# Reshaping a minibinder against glutathione transferase

The target is a glutathione transferase from Pseudomonadota.

Target sequence: MFEWMYLARDNHLSIKTYMYSNTASSDKMKRSEEVMADYRKNQTFDKALLEFHERFNSNEGFSEQDVIDATSVIDACFEKMDERLKDHKWLAGDDFSLADIAWVPQLIVLKVANYPFENYKHLEAWKNEIIKRPSFKSAILDWLPAMGK

Starting binder sequence: MKLTEELIKLLLFLFVQDLVDDIIINKNLSSKQFFELFNFIAKLIDEGIKDEKEKEKVKKNFEEFKKEFIKKSPKEILELIYKYIEKQ

Predicted structure:
């Protein structure tokens, strides 16, 4: 269970890089210099997330190489997950768990960014099973669109 | 319990980090937003933990975390949230 939750945590900024670079709304996600100045003062808790927003909001933004590197990270994660899901219905075994739930925000972000899930057949089937769950679909979708901004 | 704390850290990190960032940016920390956040985490615990004994332990510990937030300033609340989110 925790192995898969840590994988989602440890690679979340690569997934954000992919989405921020591949969505039509990326210009609307930019912050003014006034907003960024206040953010720098107050974001003393997560240096990596501060650096992510500094880079995204710079004049250059994310480079083509940044996107290539982020895509390689995502592909490596999904190769591992697809291999797991070949022989297991859910990431942590036979039962749906917090391991599967932990990946839901990342899957929605990548769906918005048009990531080619069809390259991973077992993972794509698993994703489709998750989005069919009525009680989680309602609860998660109420929060994920707000977080996607 | 250590397992309960680790689960709450991961849920906060994975689902609510952008909300925490919005609070930092806007500096407008709403009691309603925190209660909605805590209700959302409680719903994830209900759906993601199958064993009723484990579920009840995690829910009880989560209510104790909620009590820590009631009497705190916005800065203290941010510090407490990041205590439960893994730092870089």
């Amino acid at each position: 269970m925790f192995e898969w939750m840590y994988l989602a945590r440890d690679n979340h900024l690569s997934i954000k890089t992919y989405m921020y670079s591949n969505t039509a709304s990326s210009d609307k996600m930019k912050r003014s210099e006034e907003v960024m100045a206040d953010y720098r003062k107050n974001q003393t808790f997560d240096k990596a997330l501060l650096e992510f927003h500094e880079r995204f909001n710079s004049n250059e933004g994310f480079s083509e190489q940044d996107v290539i590197d982020a895509t390689s990270v995502i592909d490596a994660c999904f190769e591992k997950m697809d291999e797991r899901l070949k022989d297991h219905k859910w990431l942590a075994g036979d039962d749906f768990s917090l391991a599967d739930i932990a990946w839901v925000p990342q899957l929605i972000v990548l769906k918005v960014a048009n990531y080619p899930f069809e390259n991973y057949k077992h993972l794509e089937a698993w994703k489709n099973e998750i989005i069919k769950r009525p009680s989680f679909k309602s609860a998660i979708l109420d929060w994920l669109p707000a977080m996607g901004k | 319990m250590k397992l309960t704390e680790e689960l709450i850290k991961l849920l906060l990190f994975l689902f609510v980090q952008d909300l925490v960032d919005d609070i930092i940016i806007n500096k407008n920390l709403s009691s309603k937003q925190f209660f909605e956040l805590f209700n959302f985490i409680a719903k994830l615990i209900d759906e993601g933990i199958k064993d009723e004994k484990e579920k009840e332990k995690v829910k009880k510990n989560f209510e104790e975390f909620k009590k820590e937030f009631i009497k705190k300033s916005p800065k203290e609340i941010l510090e407490l949230i990041y205590k439960y989110i893994e730092k870089q």

Every structure and every effect on binding described here is a computed estimate, presumably reasonable but not measured.

## Helix 1 and helix 4

Round 1 changes binder Leu10 to Arg and Phe13 to Asn, and the variant ranks lower than the starting design, which remains the incumbent. Leu10 rests against target Phe2, Met5, Tyr6 and Arg9, and Phe13 against target Arg9 and His12. The variant cannot be placed reliably on the target. Losing nonpolar surface and bringing a positive charge near target Arg9 are both plausible causes.

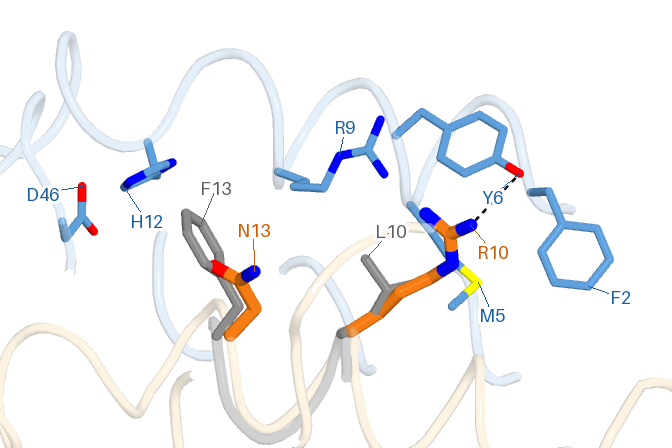
Binder Leu10 to Arg and Phe13 to Asn, with old side chains in gray, new ones in orange, and target Phe2, Met5, Tyr6, Arg9 and His12 in blue. In every panel, a dashed line is a polar contact in that particular model; the text follows the consensus of the predictions, so the two can differ.

In round 2, binder Leu7 to Tyr and Tyr82 to Ile leave the ranking about level, so the incumbent stays. Tyr7 keeps the leucine's contacts with target Met1, Phe2 and Leu98 but loses Met5. Ile82 still meets target Phe45, though no longer Asp46. Both sites seem to tolerate another bulky side chain.

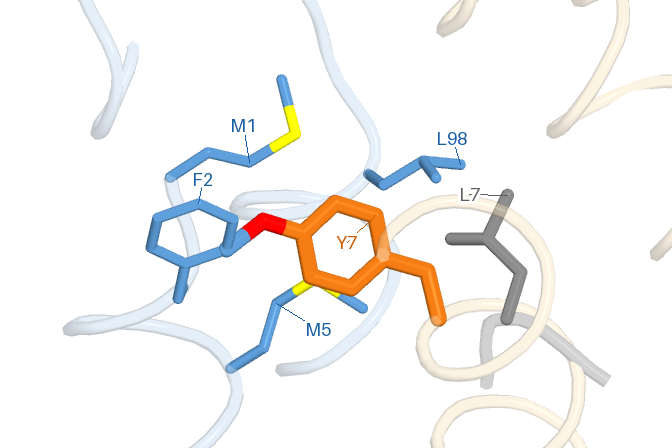
Binder Leu7 to Tyr beside target Met1, Phe2, Met5 and Leu98.

Round 3 tries binder Leu78 to Met, which is expected to hurt. Leu78, on helix 4, lies against target Phe45, and with methionine the complex becomes uncertain. A branched side chain may suit this spot better than a flexible one, but no new contacts are available to show why.

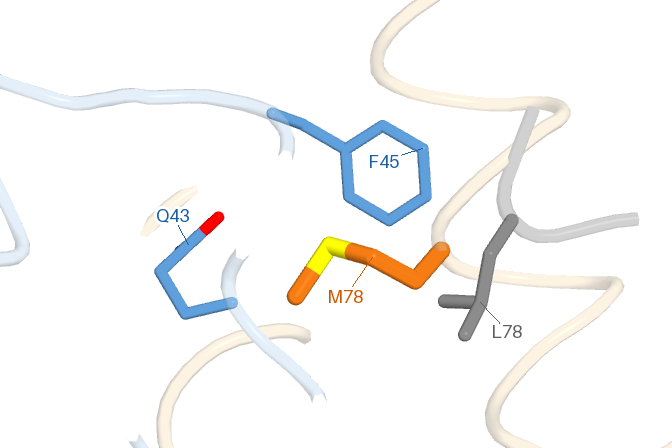
Binder Leu78 to Met near target Gln43 and Phe45.

Binder Leu10 to Lys, alone in round 4, ranks lower. No dependable arrangement replaces the leucine's packing against target Phe2, Met5, Tyr6 and Arg9. This round isolates position 10, and it suggests that a positive side chain is a poor match for a largely nonpolar patch bordered by an arginine.

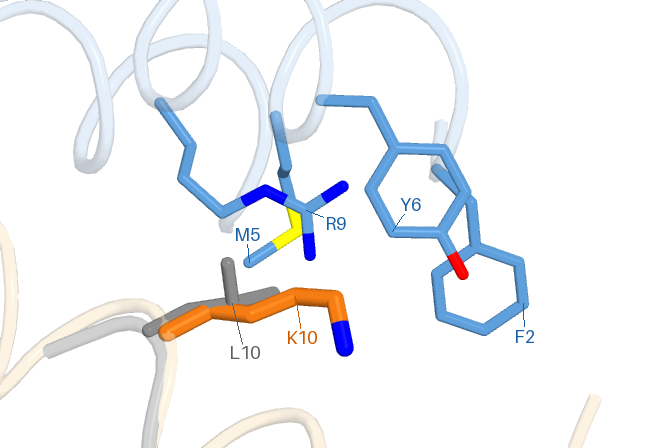
Binder Leu10 to Lys among target Phe2, Met5, Tyr6 and Arg9.

Round 5 pairs binder Phe13 to Met with Ile24 to Val and ranks lower. In the incumbent, Phe13 covers target Arg9 and His12, while Ile24 meets target Tyr39, Asn42 and Gln43. The variant's placement is unclear. Both replacements are nonpolar, so the loss of a flat ring at one site or of reach at the other may matter.

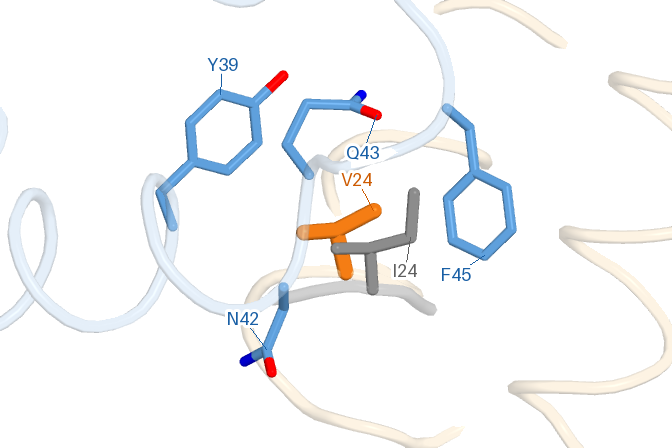
Binder Ile24 to Val near target Tyr39, Asn42, Gln43 and Phe45.

## Around target Leu98 and Ala102

Changing binder Gly48 to Tyr in round 6 is expected to hurt. The glycine, at the end of helix 2, only grazes target Ser97, Leu98 and Ile101, and the tyrosine variant yields no trustworthy complex. Light contact need not mean spare room: a ring could crowd the target, or the backbone may need glycine's freedom to turn.

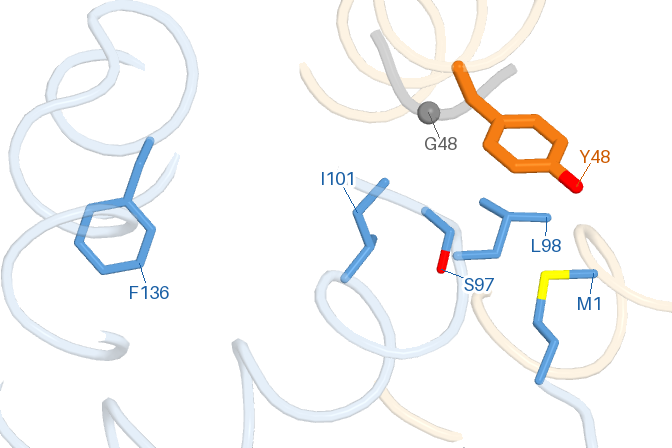
Binder Gly48 to Tyr beside target Ser97, Leu98 and Ile101.

Round 7 changes binder Leu14 to Tyr and Glu36 to Asp, and the pair ranks lower. Leu14 nestles among target Ala8, Arg9 and Ala102, and Glu36 leans on target Trp143. The variant has no well-defined fit. A hollow lined by alanines may be too tight for tyrosine, although the shorter acid could also contribute.

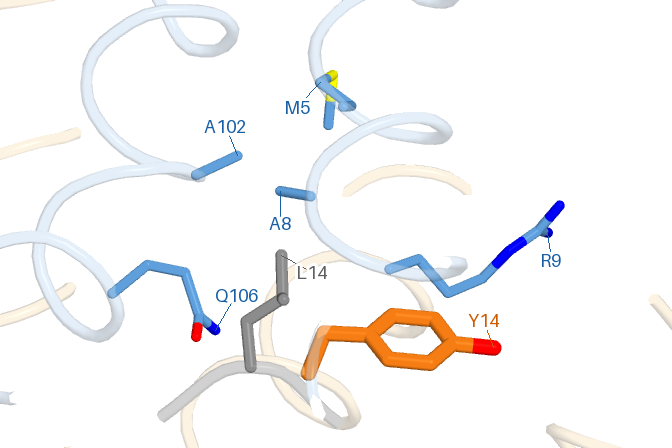
Binder Leu14 to Tyr among target Ala8, Arg9, Ala102 and Gln106.

## Along the face of helix 1

With binder Ile23 to Asn and Ile25 to Met, round 8 ranks far higher and supplies the new incumbent. Position 23 has no lasting target contact before or after. Ile25 touches target Arg31 and Tyr39, whereas Met25 also reaches Val35, Met36 and His53. Elsewhere, binder Asn26 gains a hydrogen bond to target Arg31, and the backbones of binder Gly48 and target Leu98 form another. Methionine's reach is an appealing explanation, but neither change is tested alone.

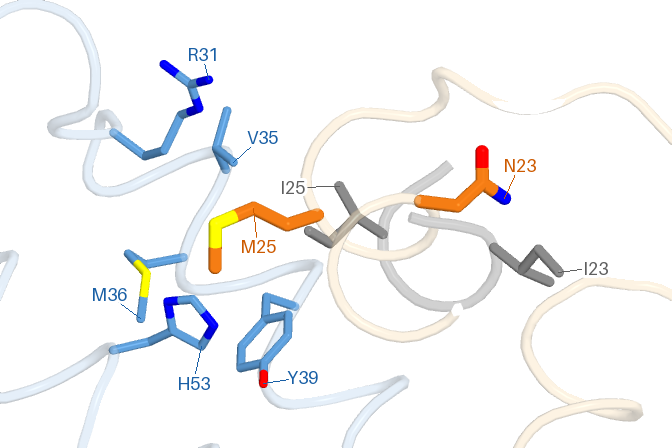
Binder Ile25 to Met and Ile23 to Asn, with target Arg31, Val35, Met36, Tyr39 and His53.

Round 9 introduces binder Leu11 to Ile and Gln17 to Asp, which are expected to help greatly and are both carried forward. Leu11 only brushes target Leu98, but Ile11 settles among target Met5, Leu98, Ile101 and Ala102. Asp17 keeps the glutamine's contact with target Leu49 and adds packing with His12 and a backbone hydrogen bond with Lys16, despite the like charge of target Asp46 nearby. The whole binder shifts, and its Glu6 leaves target Phe2 and Tyr6, so the gain may reflect a better overall seating.

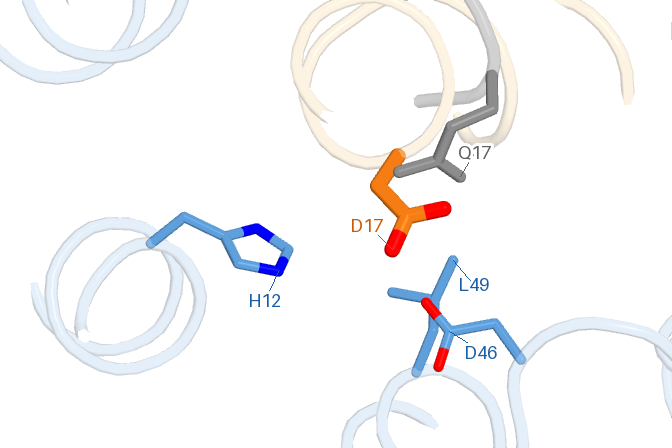
Binder Gln17 to Asp near target His12, Asp46 and Leu49, with the old binder laid onto the new pose.

Binder Leu10 to Ile and Asp17 to Gly rank far lower in round 10. Ile10 retains target Met5 and Arg9 but loses Tyr6, and Gly17 gives up target His12, Lys16 and Leu49. The binder moves, drawing its Ile11 away from target Met5, Ile101 and Ala102. Glycine also tends to destabilize the middle of a helix, which may add to the cost.

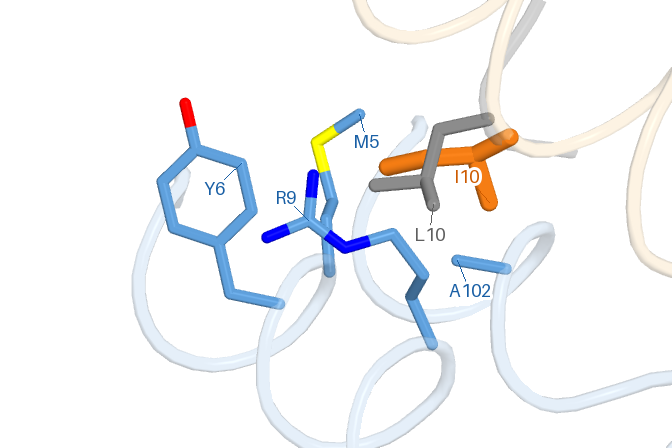
Binder Leu10 to Ile beside target Met5, Tyr6, Arg9 and Ala102.

In round 11, binder Ile11 to Trp and Asp22 to Tyr are expected to hurt badly. Ile11 fills the nonpolar pocket by target Ile101 and Ala102. Asp22 forms salt bridges with target Lys16 and Arg31 and hydrogen bonds with Tyr20 and His53. No credible complex emerges, perhaps because tryptophan overfills the pocket, tyrosine breaks the polar network, or both.

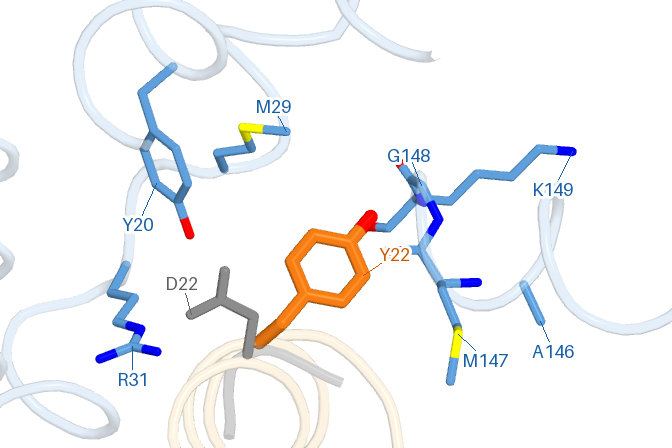
Binder Asp22 to Tyr near target Tyr20, Met29 and Arg31, with the variant laid onto the earlier design's pose.

Round 12 makes binder Asp17 to Glu and Met25 to Ser, a rough tie that leaves the incumbent in place. Glu17 stays against target Leu49 and hydrogen bonds to His12. Position 25 trades packing against target Tyr39 for a hydrogen bond to Asn42, and the binder shifts. Methionine thus appears replaceable in this setting, though the two changes could be offsetting each other.

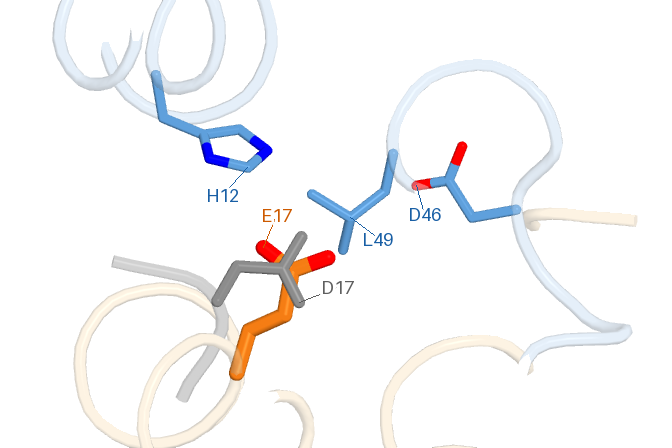
Binder Asp17 to Glu beside target His12, Asp46 and Leu49.

## Around target Val104 and Pro105

Round 13, binder Phe15 to His with Leu44 to Phe, ranks far lower. Phe15 sits on target Val104 and Pro105, and Leu44 on target Ile101 and Val104, so helices 1 and 2 share one nonpolar surface. The variant's position cannot be pinned down. Histidine may be too polar for this surface, or phenylalanine too bulky at position 44.

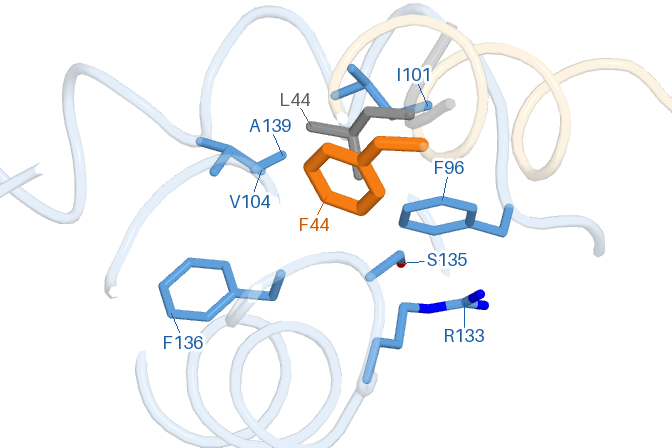
Binder Leu44 to Phe among target Phe96, Ile101, Val104 and Phe136.

Binder Phe15 to Gln and Glu36 to Lys follow in round 14 and also rank far lower. The modelled complex is again unreliable. Glu36 only skims target Trp143 in the incumbent, so removing the ring from target Val104 and Pro105 is the likelier cause, although the charge reversal cannot be excluded.

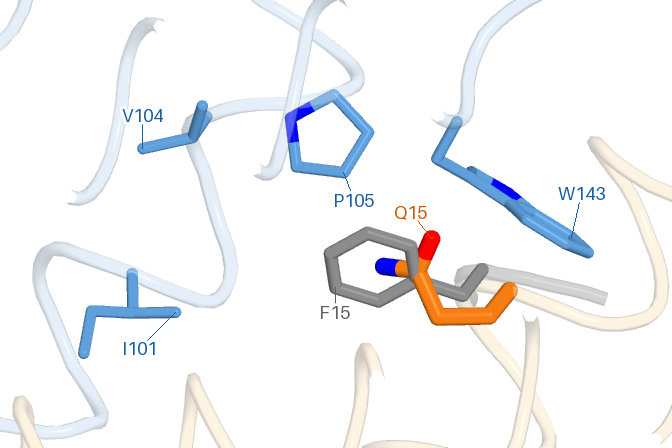
Binder Phe15 to Gln near target Ile101, Val104, Pro105 and Trp143.

## The rim and the middle of the interface

Round 15 changes binder Asn26 to Gln and Lys75 to Tyr, which together are expected to hurt. Position 26 loses its now faint contact with target Arg31. Tyr75 replaces a salt bridge to target Asp38 with a hydrogen bond and adds contact with Asn42. The charge pair may be worth more than what replaces it, but contacts also rearrange around binder Asp21 and Tyr82, blurring the cause.

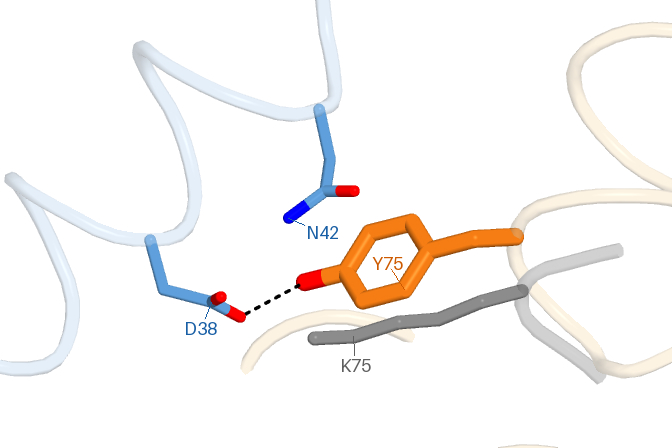
Binder Lys75 to Tyr beside target Asp38 and Asn42.

In round 16, binder Ile11 to Leu and Glu36 to Ile rank far lower. Leu11 keeps target Ile101 but loses Met5, Leu98 and Ala102, while Ile36 presses more firmly on target Trp143 than the glutamate does. Read alongside round 9, this suggests that the pocket prefers isoleucine's branching, even though leucine is the same size. Neither round isolates that effect.

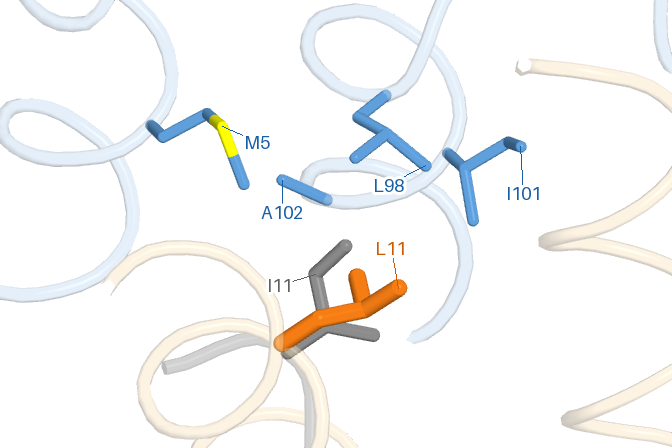
Binder Ile11 to Leu among target Met5, Leu98, Ile101 and Ala102.

Round 17 tries binder Asp18 to Glu, which ranks higher and enters the incumbent. Both acids lie against target His12 and Pro105 and make a backbone hydrogen bond with Lys16. Glutamate also reaches target Val109, and the hydrogen bond to target His12 passes from binder position 18 to Asp17. The extra methylene plausibly improves packing while preserving the charge.

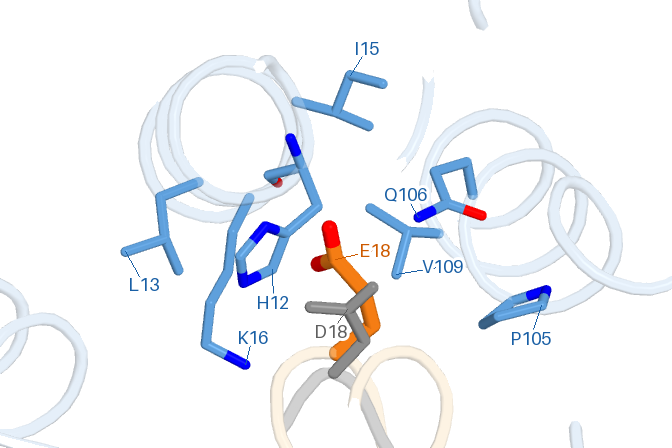
Binder Asp18 to Glu among target His12, Lys16, Pro105 and Val109.

Binder Phe15 to Glu and Glu18 to Asp, in round 18, are expected to hurt severely. The incumbent's packing against target Val104, Pro105 and Val109 gives way to an uncertain complex. Restoring Asp18 merely recreates the well-placed design from round 9, so the loss of a defined fit points to Glu15, probably because it puts a charge on a nonpolar surface.

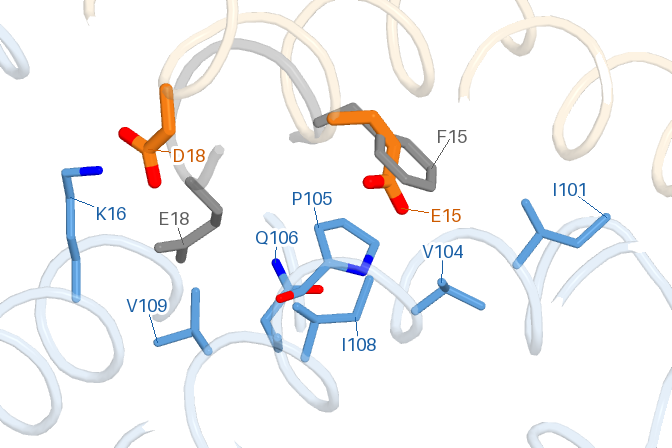
Binder Glu18 to Asp and Phe15 to Glu near target Lys16, Val104, Pro105 and Val109, with the variant laid onto the earlier design's pose.

## The whole interface

The best design is the incumbent from round 17, which carries Leu11 to Ile, Gln17 to Asp, Asp18 to Glu, Ile23 to Asn and Ile25 to Met. It ranks far higher than the start, and its interface is predicted with confidence.

Final binder sequence: MKLTEELIKLILFLFVDELVDDNIMNKNLSSKQFFELFNFIAKLIDEGIKDEKEKEKVKKNFEEFKKEFIKKSPKEILELIYKYIEKQ

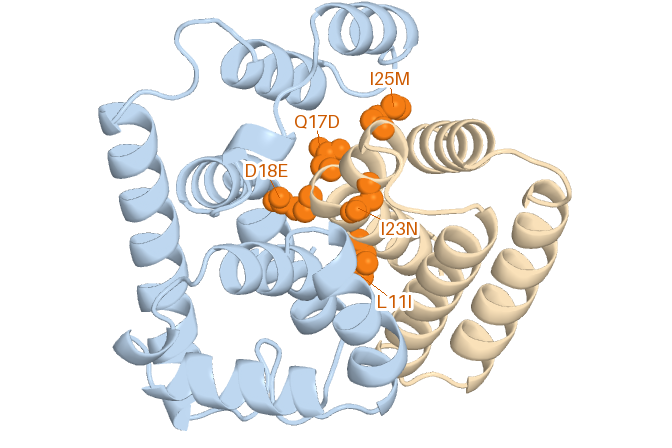
The final complex, with the target in pale blue, the binder in pale orange and the side chains that differ from the start as orange spheres.

The predictions favor a closely fitted nonpolar face on binder helix 1: Leu10 against target Met5 and Arg9, Ile11 in the pocket by target Leu98 and Ile101, Leu14 by target Ala8 and Ala102, and Phe15 on target Val104 and Pro105. Binder Leu44 extends this face from helix 2.

Further along helix 1, they favor acids. Binder Asp17 hydrogen bonds to target His12, binder Glu18 is long enough to reach target Val109, and binder Asp22 pairs with target Lys16. On helix 4, a positive Lys75 complements target Asp38. Binder positions 7, 25 and 82 appear more forgiving.

The changes to avoid, on these predictions, are a positive charge at binder position 10, polar or charged residues at 15, tyrosine in place of Gly48 and methionine in place of Leu78. Paired changes also argue, less directly, against aromatic rings at 11, 14, 22 and 44 and against glycine at 17.